# Reviewing a minibinder against a STAS domain protein

The target, a STAS domain-containing protein from an Anaerolineales bacterium: MPDETNSRVIWHDDGYIEMTFFGLQSAERLAELIAQAKDMAAAQEQHVNLLIDARRGRVGRDARSFSQMLSVGWVKNLRHVIILISADPLNTEGARESGLIISVLTAALRLRPIYESDETAARTLAASQ

The starting binder, 63 residues long: GLTKEQYIELFAELVEEYFEDRGVDPEDTAFVVDLIRDNPDEIVRDPVLSRAFRVLRAERAAR

Modelled complex:
Amino acid sequence: MPDETNSRVIWHDDGYIEMTFFGLQSAERLAELIAQAKDMAAAQEQHVNLLIDARRGRVGRDARSFSQMLSVGWVKNLRHVIILISADPLNTEGARESGLIISVLTAALRLRPIYESDETAARTLAASQ
Amino acid sequence: GLTKEQYIELFAELVEEYFEDRGVDPEDTAFVVDLIRDNPDEIVRDPVLSRAFRVLRAERAAR
Repeated sequence: MPDETNSRVIWHDDGYIEMTFFGLQSAERLAELIAQAKDMAAAQEQHVNLLIDARRGRVGRDARSFSQMLSVGWVKNLRHVIILISADPLNTEGARESGLIISVLTAALRLRPIYESDETAARTLAASQ
Repeated sequence: GLTKEQYIELFAELVEEYFEDRGVDPEDTAFVVDLIRDNPDEIVRDPVLSRAFRVLRAERAAR
């Protein structure tokens, strides 16, 4: 089964940052992924979107993981944060835990994460201006 | 200055107020409030969270 070592951050060909979680992210692994996403955003002069694919992975409920996710909100040129969650009703706990962590972004940092369970819709929005 | 206990309770209060104003699900709000209350030493020490605290406090004062 895929785990946190399979989690990744890439610059998607359609011009957005794609972060994919597998399994439960340790705070250390999450920090590495967040740093990579921040570096990618910093490399761009324009605003960029971030797609977080949380269908097969989640973040921890600890204070360090909370701080790491909240730090995404300090990325100055971040426009949309899209959270791709599982459509499988039997797999709602992982999606909910990721949503709970990211809800802080909405309130504290003036980002409004967008939840999508349809992969095509999520990727279309991530590719938009 | 605030004591650690005062800081934590004020931070939790600011989060609760701000999340409710933004329409955050009460269950999500409770989760974050509990995390703040349950981890006082980590919360007080963390520079990202200290910045969030100051932003929230300034926003309340500006209303």

The target's site is largely helical. It offers hydrophobic side chains at Phe66, Leu70, Trp74, Leu100 and Val104, small ones at Ala63, Ser67, Ser71 and Ala107, and charged loop residues including Arg61, Asp62 and Arg110. Every structure and binding outcome here is computed, with no experimental measurement behind it.

All mutations are in the binder, and each round builds on the current lead, initially the starting design.

## Round 1: Phe31Gln and Glu42Pro

Phe31, in binder helix 2, rests against target Arg61, Leu100 and Ile101; Glu42, in helix 3, meets Ala63. This variant is predicted to underperform the current lead. No reliable pose emerges. Glutamine gives up aromatic surface and proline can disrupt a helix, so either could be responsible.

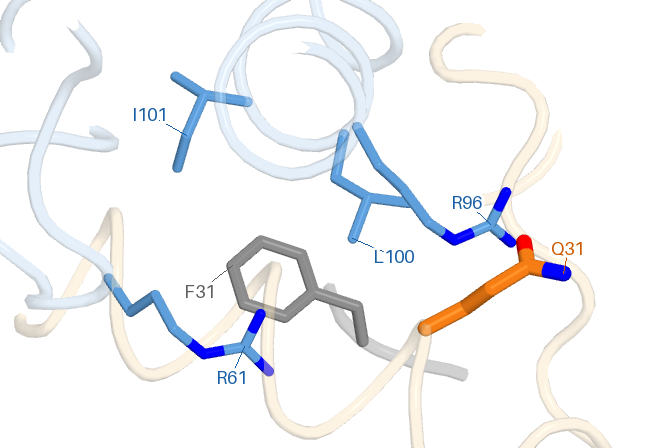
Phe31Gln overlaid on the earlier pose, with the old side chain gray, the new one orange and target Arg61, Leu100 and Ile101 blue. Only one of the repeated predictions is pictured each time, with dashes for its possible hydrogen bonds; the text counts only contacts that most of the models share.

## Round 2: Phe31Glu and Asp46His

Phe31 changes alongside Asp46, a binder loop residue hydrogen-bonded to target Ser67. The predicted call is reduced binding. The binder's placement is uncertain, but a charge probably suits Leu100 and Ile101 poorly, and histidine may miss the serine bond.

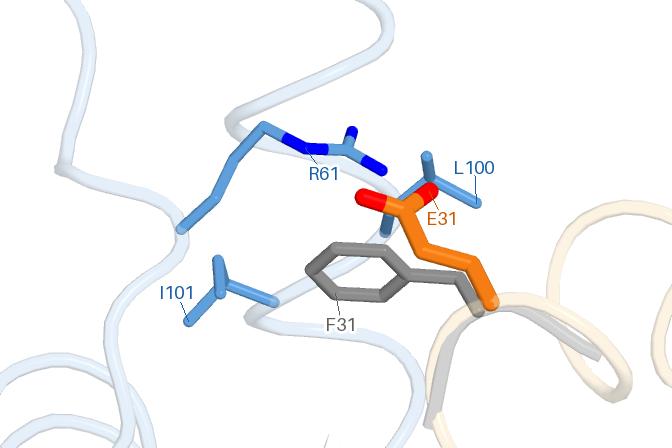
Phe31Glu overlaid on the earlier pose, by target Arg61, Leu100 and Ile101.

## Round 3: Glu27Ala and Val48Phe

Binder Glu27, in helix 2, forms a salt bridge with target Arg96; Val48, in helix 4, touches Leu70 and Ser71. The variant shows poorer predicted binding, without a dependable pose. Alanine cannot form the bridge, and phenylalanine may crowd the target helix.

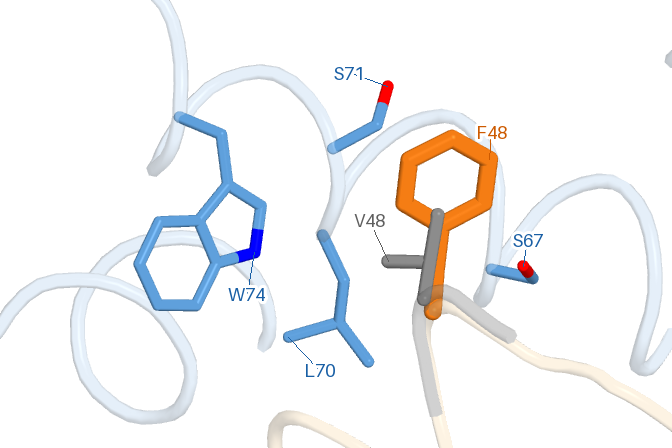
Val48Phe near target Ser67, Leu70, Ser71 and Trp74.

## Round 4: Phe19Tyr and Asp28Glu

Phe19, in binder helix 1, contacts target Val104, while Asp28, in helix 2, contacts Leu100. In silico, affinity declines relative to the current lead. The complex is too uncertain to explain why, though both mutations extend polar groups near hydrophobic residues.

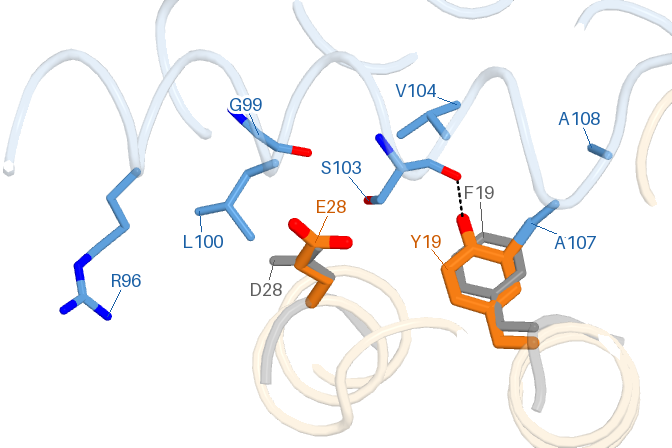
Phe19Tyr and Asp28Glu near target Leu100, Val104 and Ala107.

## Round 5: Glu27Leu and Phe31His

Binder Glu27 pairs with target Arg96, and Phe31 covers Arg61, Leu100 and Ile101. These mutations are predicted to be detrimental, and no convincing pose results. Leucine forfeits the charge pair, while histidine's smaller, more polar ring may be a poor substitute for phenylalanine.

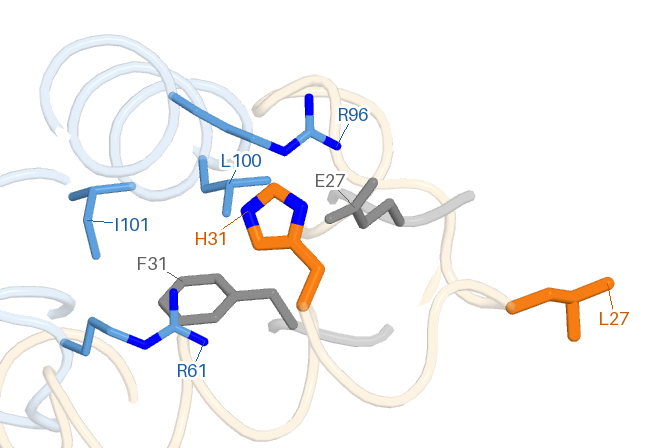
Phe31His and Glu27Leu overlaid on the earlier pose, by target Arg61, Arg96, Leu100 and Ile101.

## Round 6: Asn39Trp and Arg51Val

Asn39, in a binder loop, touches target Ala63; Arg51, in helix 4, lies against Trp74. With this pair, modelled binding weakens and the pose is unresolved. Tryptophan may be too bulky beside Ala63, or valine too short to cover Trp74.

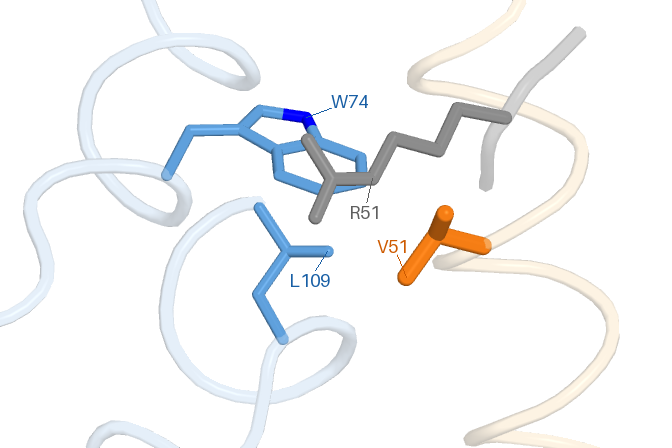
Arg51Val near target Trp74 and Leu109.

## Round 7: Phe31Trp and Arg51Lys

Binder Phe31 sits on target Arg61, Leu100 and Ile101, and Arg51 on Trp74. This variant is predicted to outperform the current lead by a wide margin, and replaces it.

Trp31 keeps Arg61 and Leu100 and trades Ile101 for Val104. Lys51 retains Trp74, although it lies near the like-charged Arg110. Binder Asp28 and Asn39 lose their contacts with Leu100 and Ala63. The larger indole plausibly spans the patch better, but the two mutations' contributions cannot be separated.

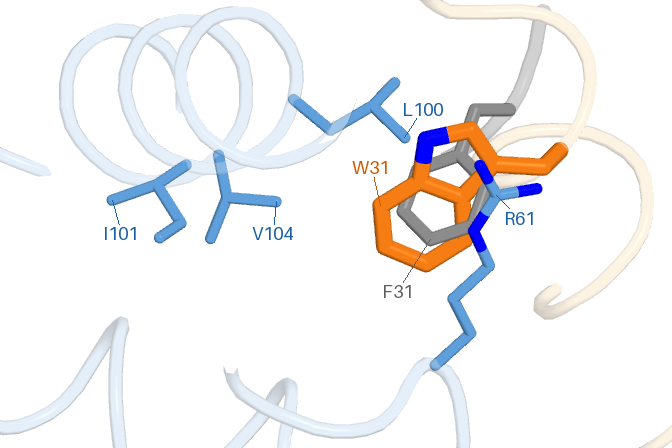
Phe31Trp with target Arg61, Leu100, Ile101 and Val104.

## Round 8: Leu35Ile and Lys51Met

Leu35, in binder helix 2, nestles against target Asp62, Ala63 and Phe66; Lys51 contacts Trp74 near Arg110. The predicted call is sharply reduced binding, with no trustworthy pose. Isoleucine's branching next to the backbone may spoil the fit, and methionine loses a charge that could interact with Trp74's ring.

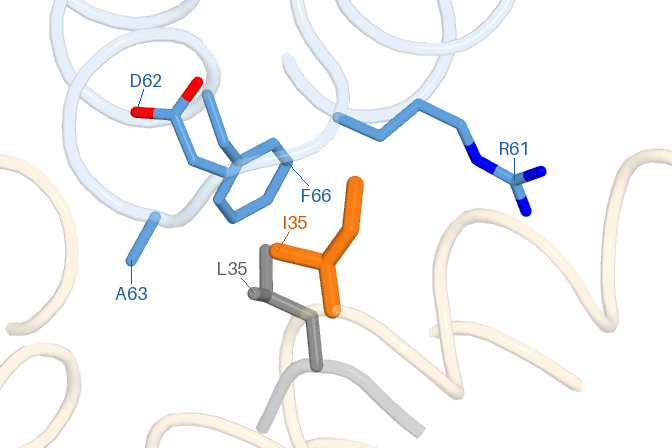
Leu35Ile near target Asp62, Ala63 and Phe66.

## Round 9: Asp46Ala and Leu56Phe

Binder Asp46 hydrogen-bonds to target Ser67, whereas Leu56, in helix 4, has no consistent target partner. The variant shows far poorer predicted binding. Ala46 only grazes Ser67 and Phe56 finds no steady contact, though binder Asn39 regains Ala63. The missing hydrogen bond is the likeliest cause.

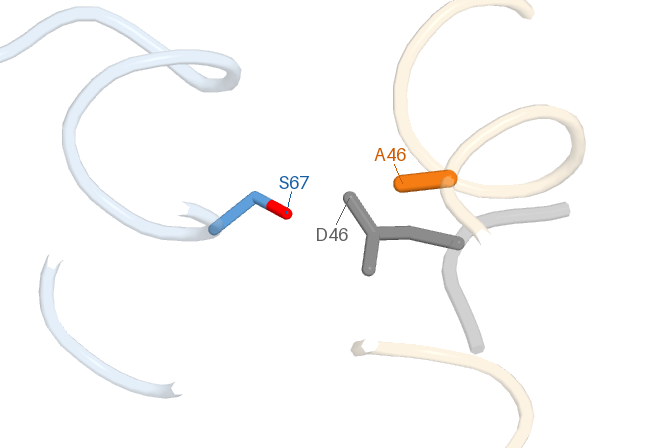
Asp46Ala beside target Ser67.

## Round 10: Glu27Met and Val48His

In the current lead, Glu27 no longer holds a steady target contact, and Val48 touches target Leu70 and Ser71. In silico, affinity declines.

Met27 also lacks a partner. His48 hydrogen-bonds to Ser67's side chain and backbone and meets Ser71 and Trp74, while binder Ala52 picks up Leu70. These added contacts do not explain the loss; partly burying a polar ring may cost more than it returns.

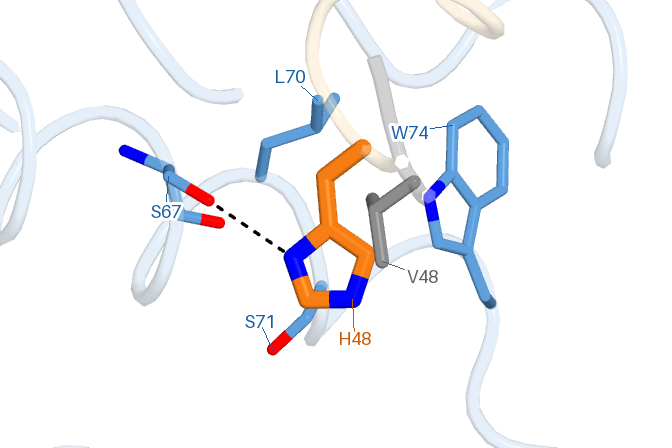
Val48His among target Ser67, Leu70, Ser71 and Trp74.

## Round 11: Phe19Tyr and Val48Phe

Binder Phe19 now rests on target Ser103 and Ala107, and Val48 on Leu70 and Ser71. The combination is predicted to be strongly detrimental, leaving no credible pose. Both mutations also appeared in earlier losing pairs, suggesting little tolerance for extra bulk, though neither is tested alone.

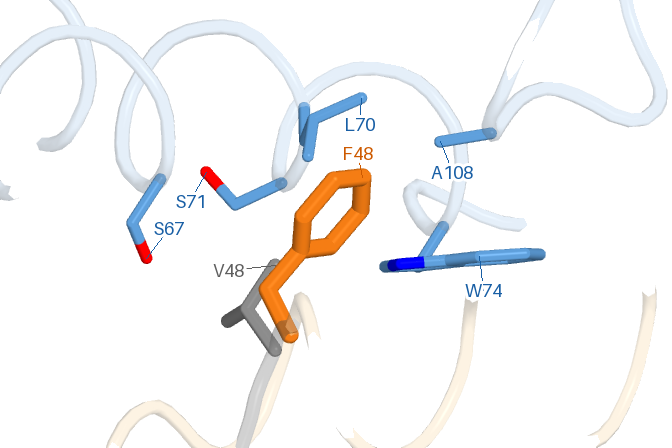
Val48Phe overlaid on the earlier pose, by target Leu70, Ser71 and Trp74.

## Round 12: Val55Leu and Leu56Tyr

Val55, in binder helix 4, contacts target Trp74, and Leu56 has no regular partner. With these mutations, modelled binding improves, and the variant becomes the current lead.

Leu55 stays on Trp74, Tyr56 brushes Leu70, and binder Arg22 gains a hydrogen bond to the backbone of target Leu109. Leucine's longer reach may cover the indole better, or the pair may subtly reseat the binder.

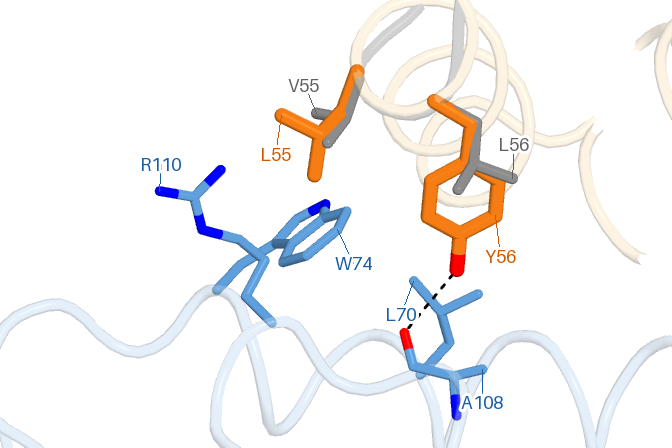
Val55Leu and Leu56Tyr near target Leu70 and Trp74, with the old binder overlaid on the new pose.

## Round 13: Leu35Ile and Lys51Trp

Binder Leu35 contacts target Asp62, Ala63 and Phe66, and Lys51 contacts Trp74. This variant is predicted to fall far short of the current lead.

The binder shifts. Ile35 keeps Asp62 and Ala63 but exchanges Phe66 for Arg61; Trp51 meets Trp74, while Leu55 loses it. Altered branching at 35 and crowding at 51 are both plausible causes.

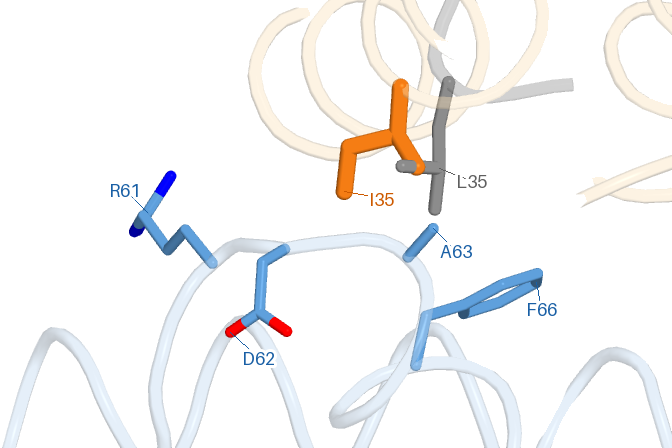
Leu35Ile with target Arg61, Asp62, Ala63 and Phe66.

## Round 14: Asp46Ala and Leu55Phe

Binder Asp46 bonds to target Ser67, and Leu55 leans on Trp74. The predicted call is greatly reduced binding, with no settled pose. Every variant replacing Asp46 has lost ground, which implicates its hydrogen bond, although Phe55 may also fit badly.

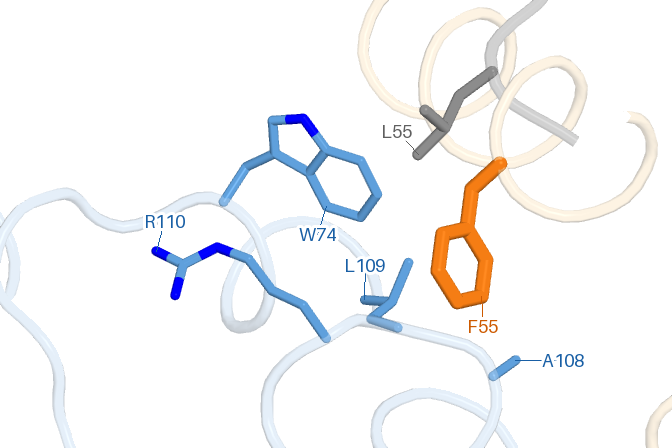
Leu55Phe near target Trp74, Leu109 and Arg110.

## Round 15: Val24Arg and Leu49Ala

Val24, in a binder loop, just reaches target Ala107; Leu49, in helix 4, lies against Phe66 and Ser67. The variant shows much poorer predicted binding and cannot be placed reliably. Alanine probably leaves a gap over Phe66, while arginine brings charge toward a largely nonpolar surface.

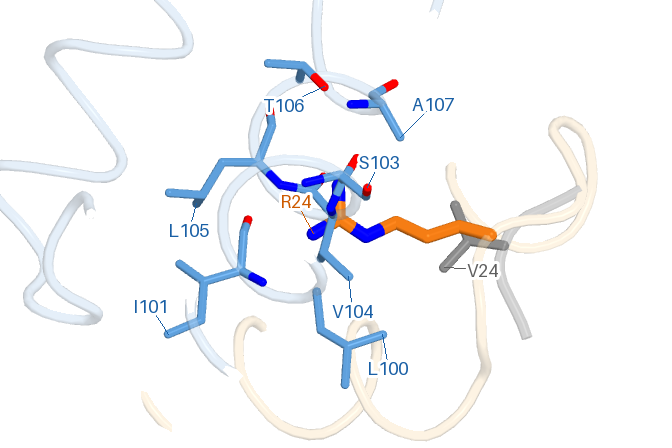
Val24Arg overlaid on the earlier pose, by target Val104 and Ala107.

## Round 16: Phe19Val and Arg22Trp

In binder helix 1, Phe19 contacts target Ala107 and Arg22 bonds to Leu109's backbone. In silico, affinity declines steeply. Val19 makes no lasting contact, and Trp22 lies on Ala107 and Arg112 without the backbone bond. The new packing apparently cannot repay those losses.

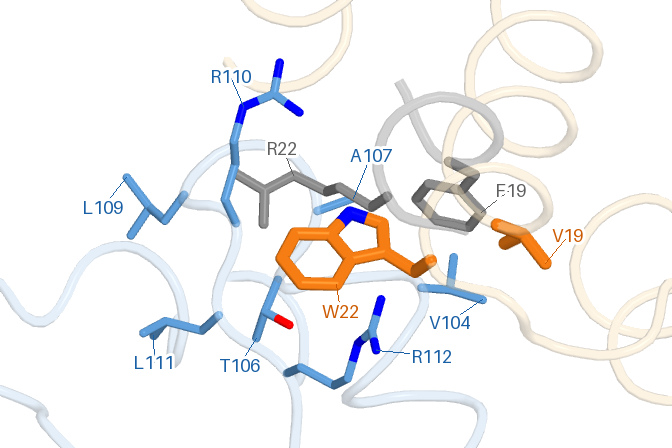
Arg22Trp and Phe19Val near target Ala107, Leu109 and Arg112.

## Round 17: Trp31Phe and Tyr56Leu

Binder Trp31 covers target Arg61 and Val104, and Tyr56 skims Leu70. Restoring both starting residues is predicted to be highly detrimental.

Phe31 contacts Arg61 and Ile101 but misses Val104, Leu56 has no steady partner, and binder Arg22 loses its bond to Leu109. Lys51 and Leu55 are thus insufficient to sustain the predicted gains; Trp31, Tyr56 or both appear to matter.

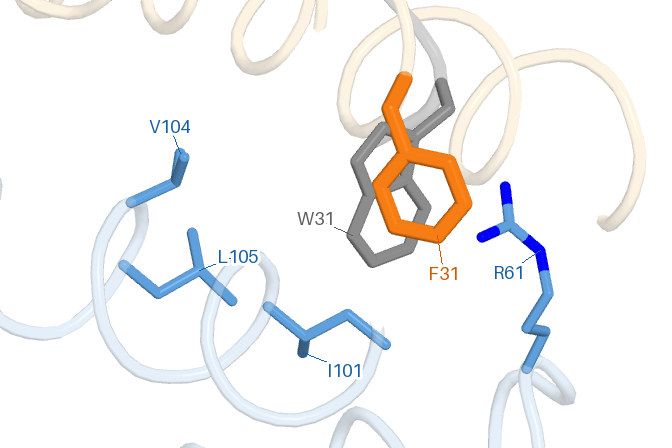
Trp31Phe with target Arg61, Ile101 and Val104.

## The resulting design

The best design comes from round 12 and carries Phe31Trp, Arg51Lys, Val55Leu and Leu56Tyr. It is predicted to bind far better than the starting binder, with a confidently modelled interface.

Its sequence: GLTKEQYIELFAELVEEYFEDRGVDPEDTAWVVDLIRDNPDEIVRDPVLSKAFRLYRAERAAR

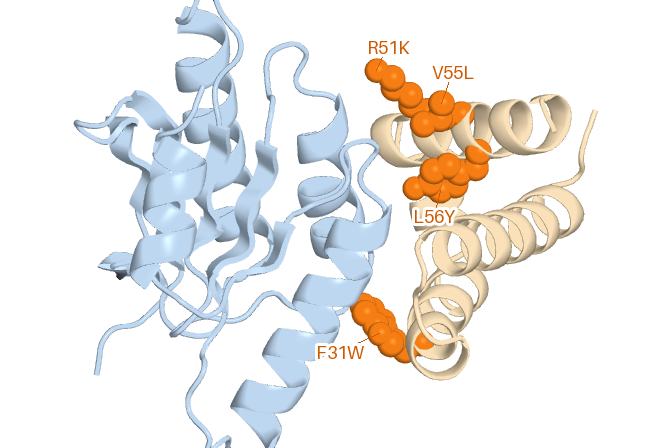
The final complex, with the target pale blue, the binder pale orange and the changed side chains as orange spheres.

## What this target wants

Because mutations come in pairs, single-position preferences remain inferences. The predictions favor a large aromatic, tryptophan, at binder position 31, spanning target Arg61 and Val104. They keep binder Val32, Leu35 and Leu49 as aliphatic cover for target Phe66, with compact Val48 against Ser71. At target Trp74, they favor flexible, positively charged Lys51 together with Leu55, and Tyr56 nearby at Leu70.

Two hydrogen bonds appear worth preserving: binder Asp46 to target Ser67, and binder Arg22 to the Leu109 backbone. Binder Phe19 covers target Ala107, while Asn39 and Glu42 flank Ala63.

The predictions discourage smaller or polar replacements at 31, isoleucine at 35, rings at 48, shortening at 19 or 49, tyrosine at 19, uncharged replacements at 51 and any loss of Asp46. Extra contacts alone, as His48 illustrates, do not guarantee better predicted binding.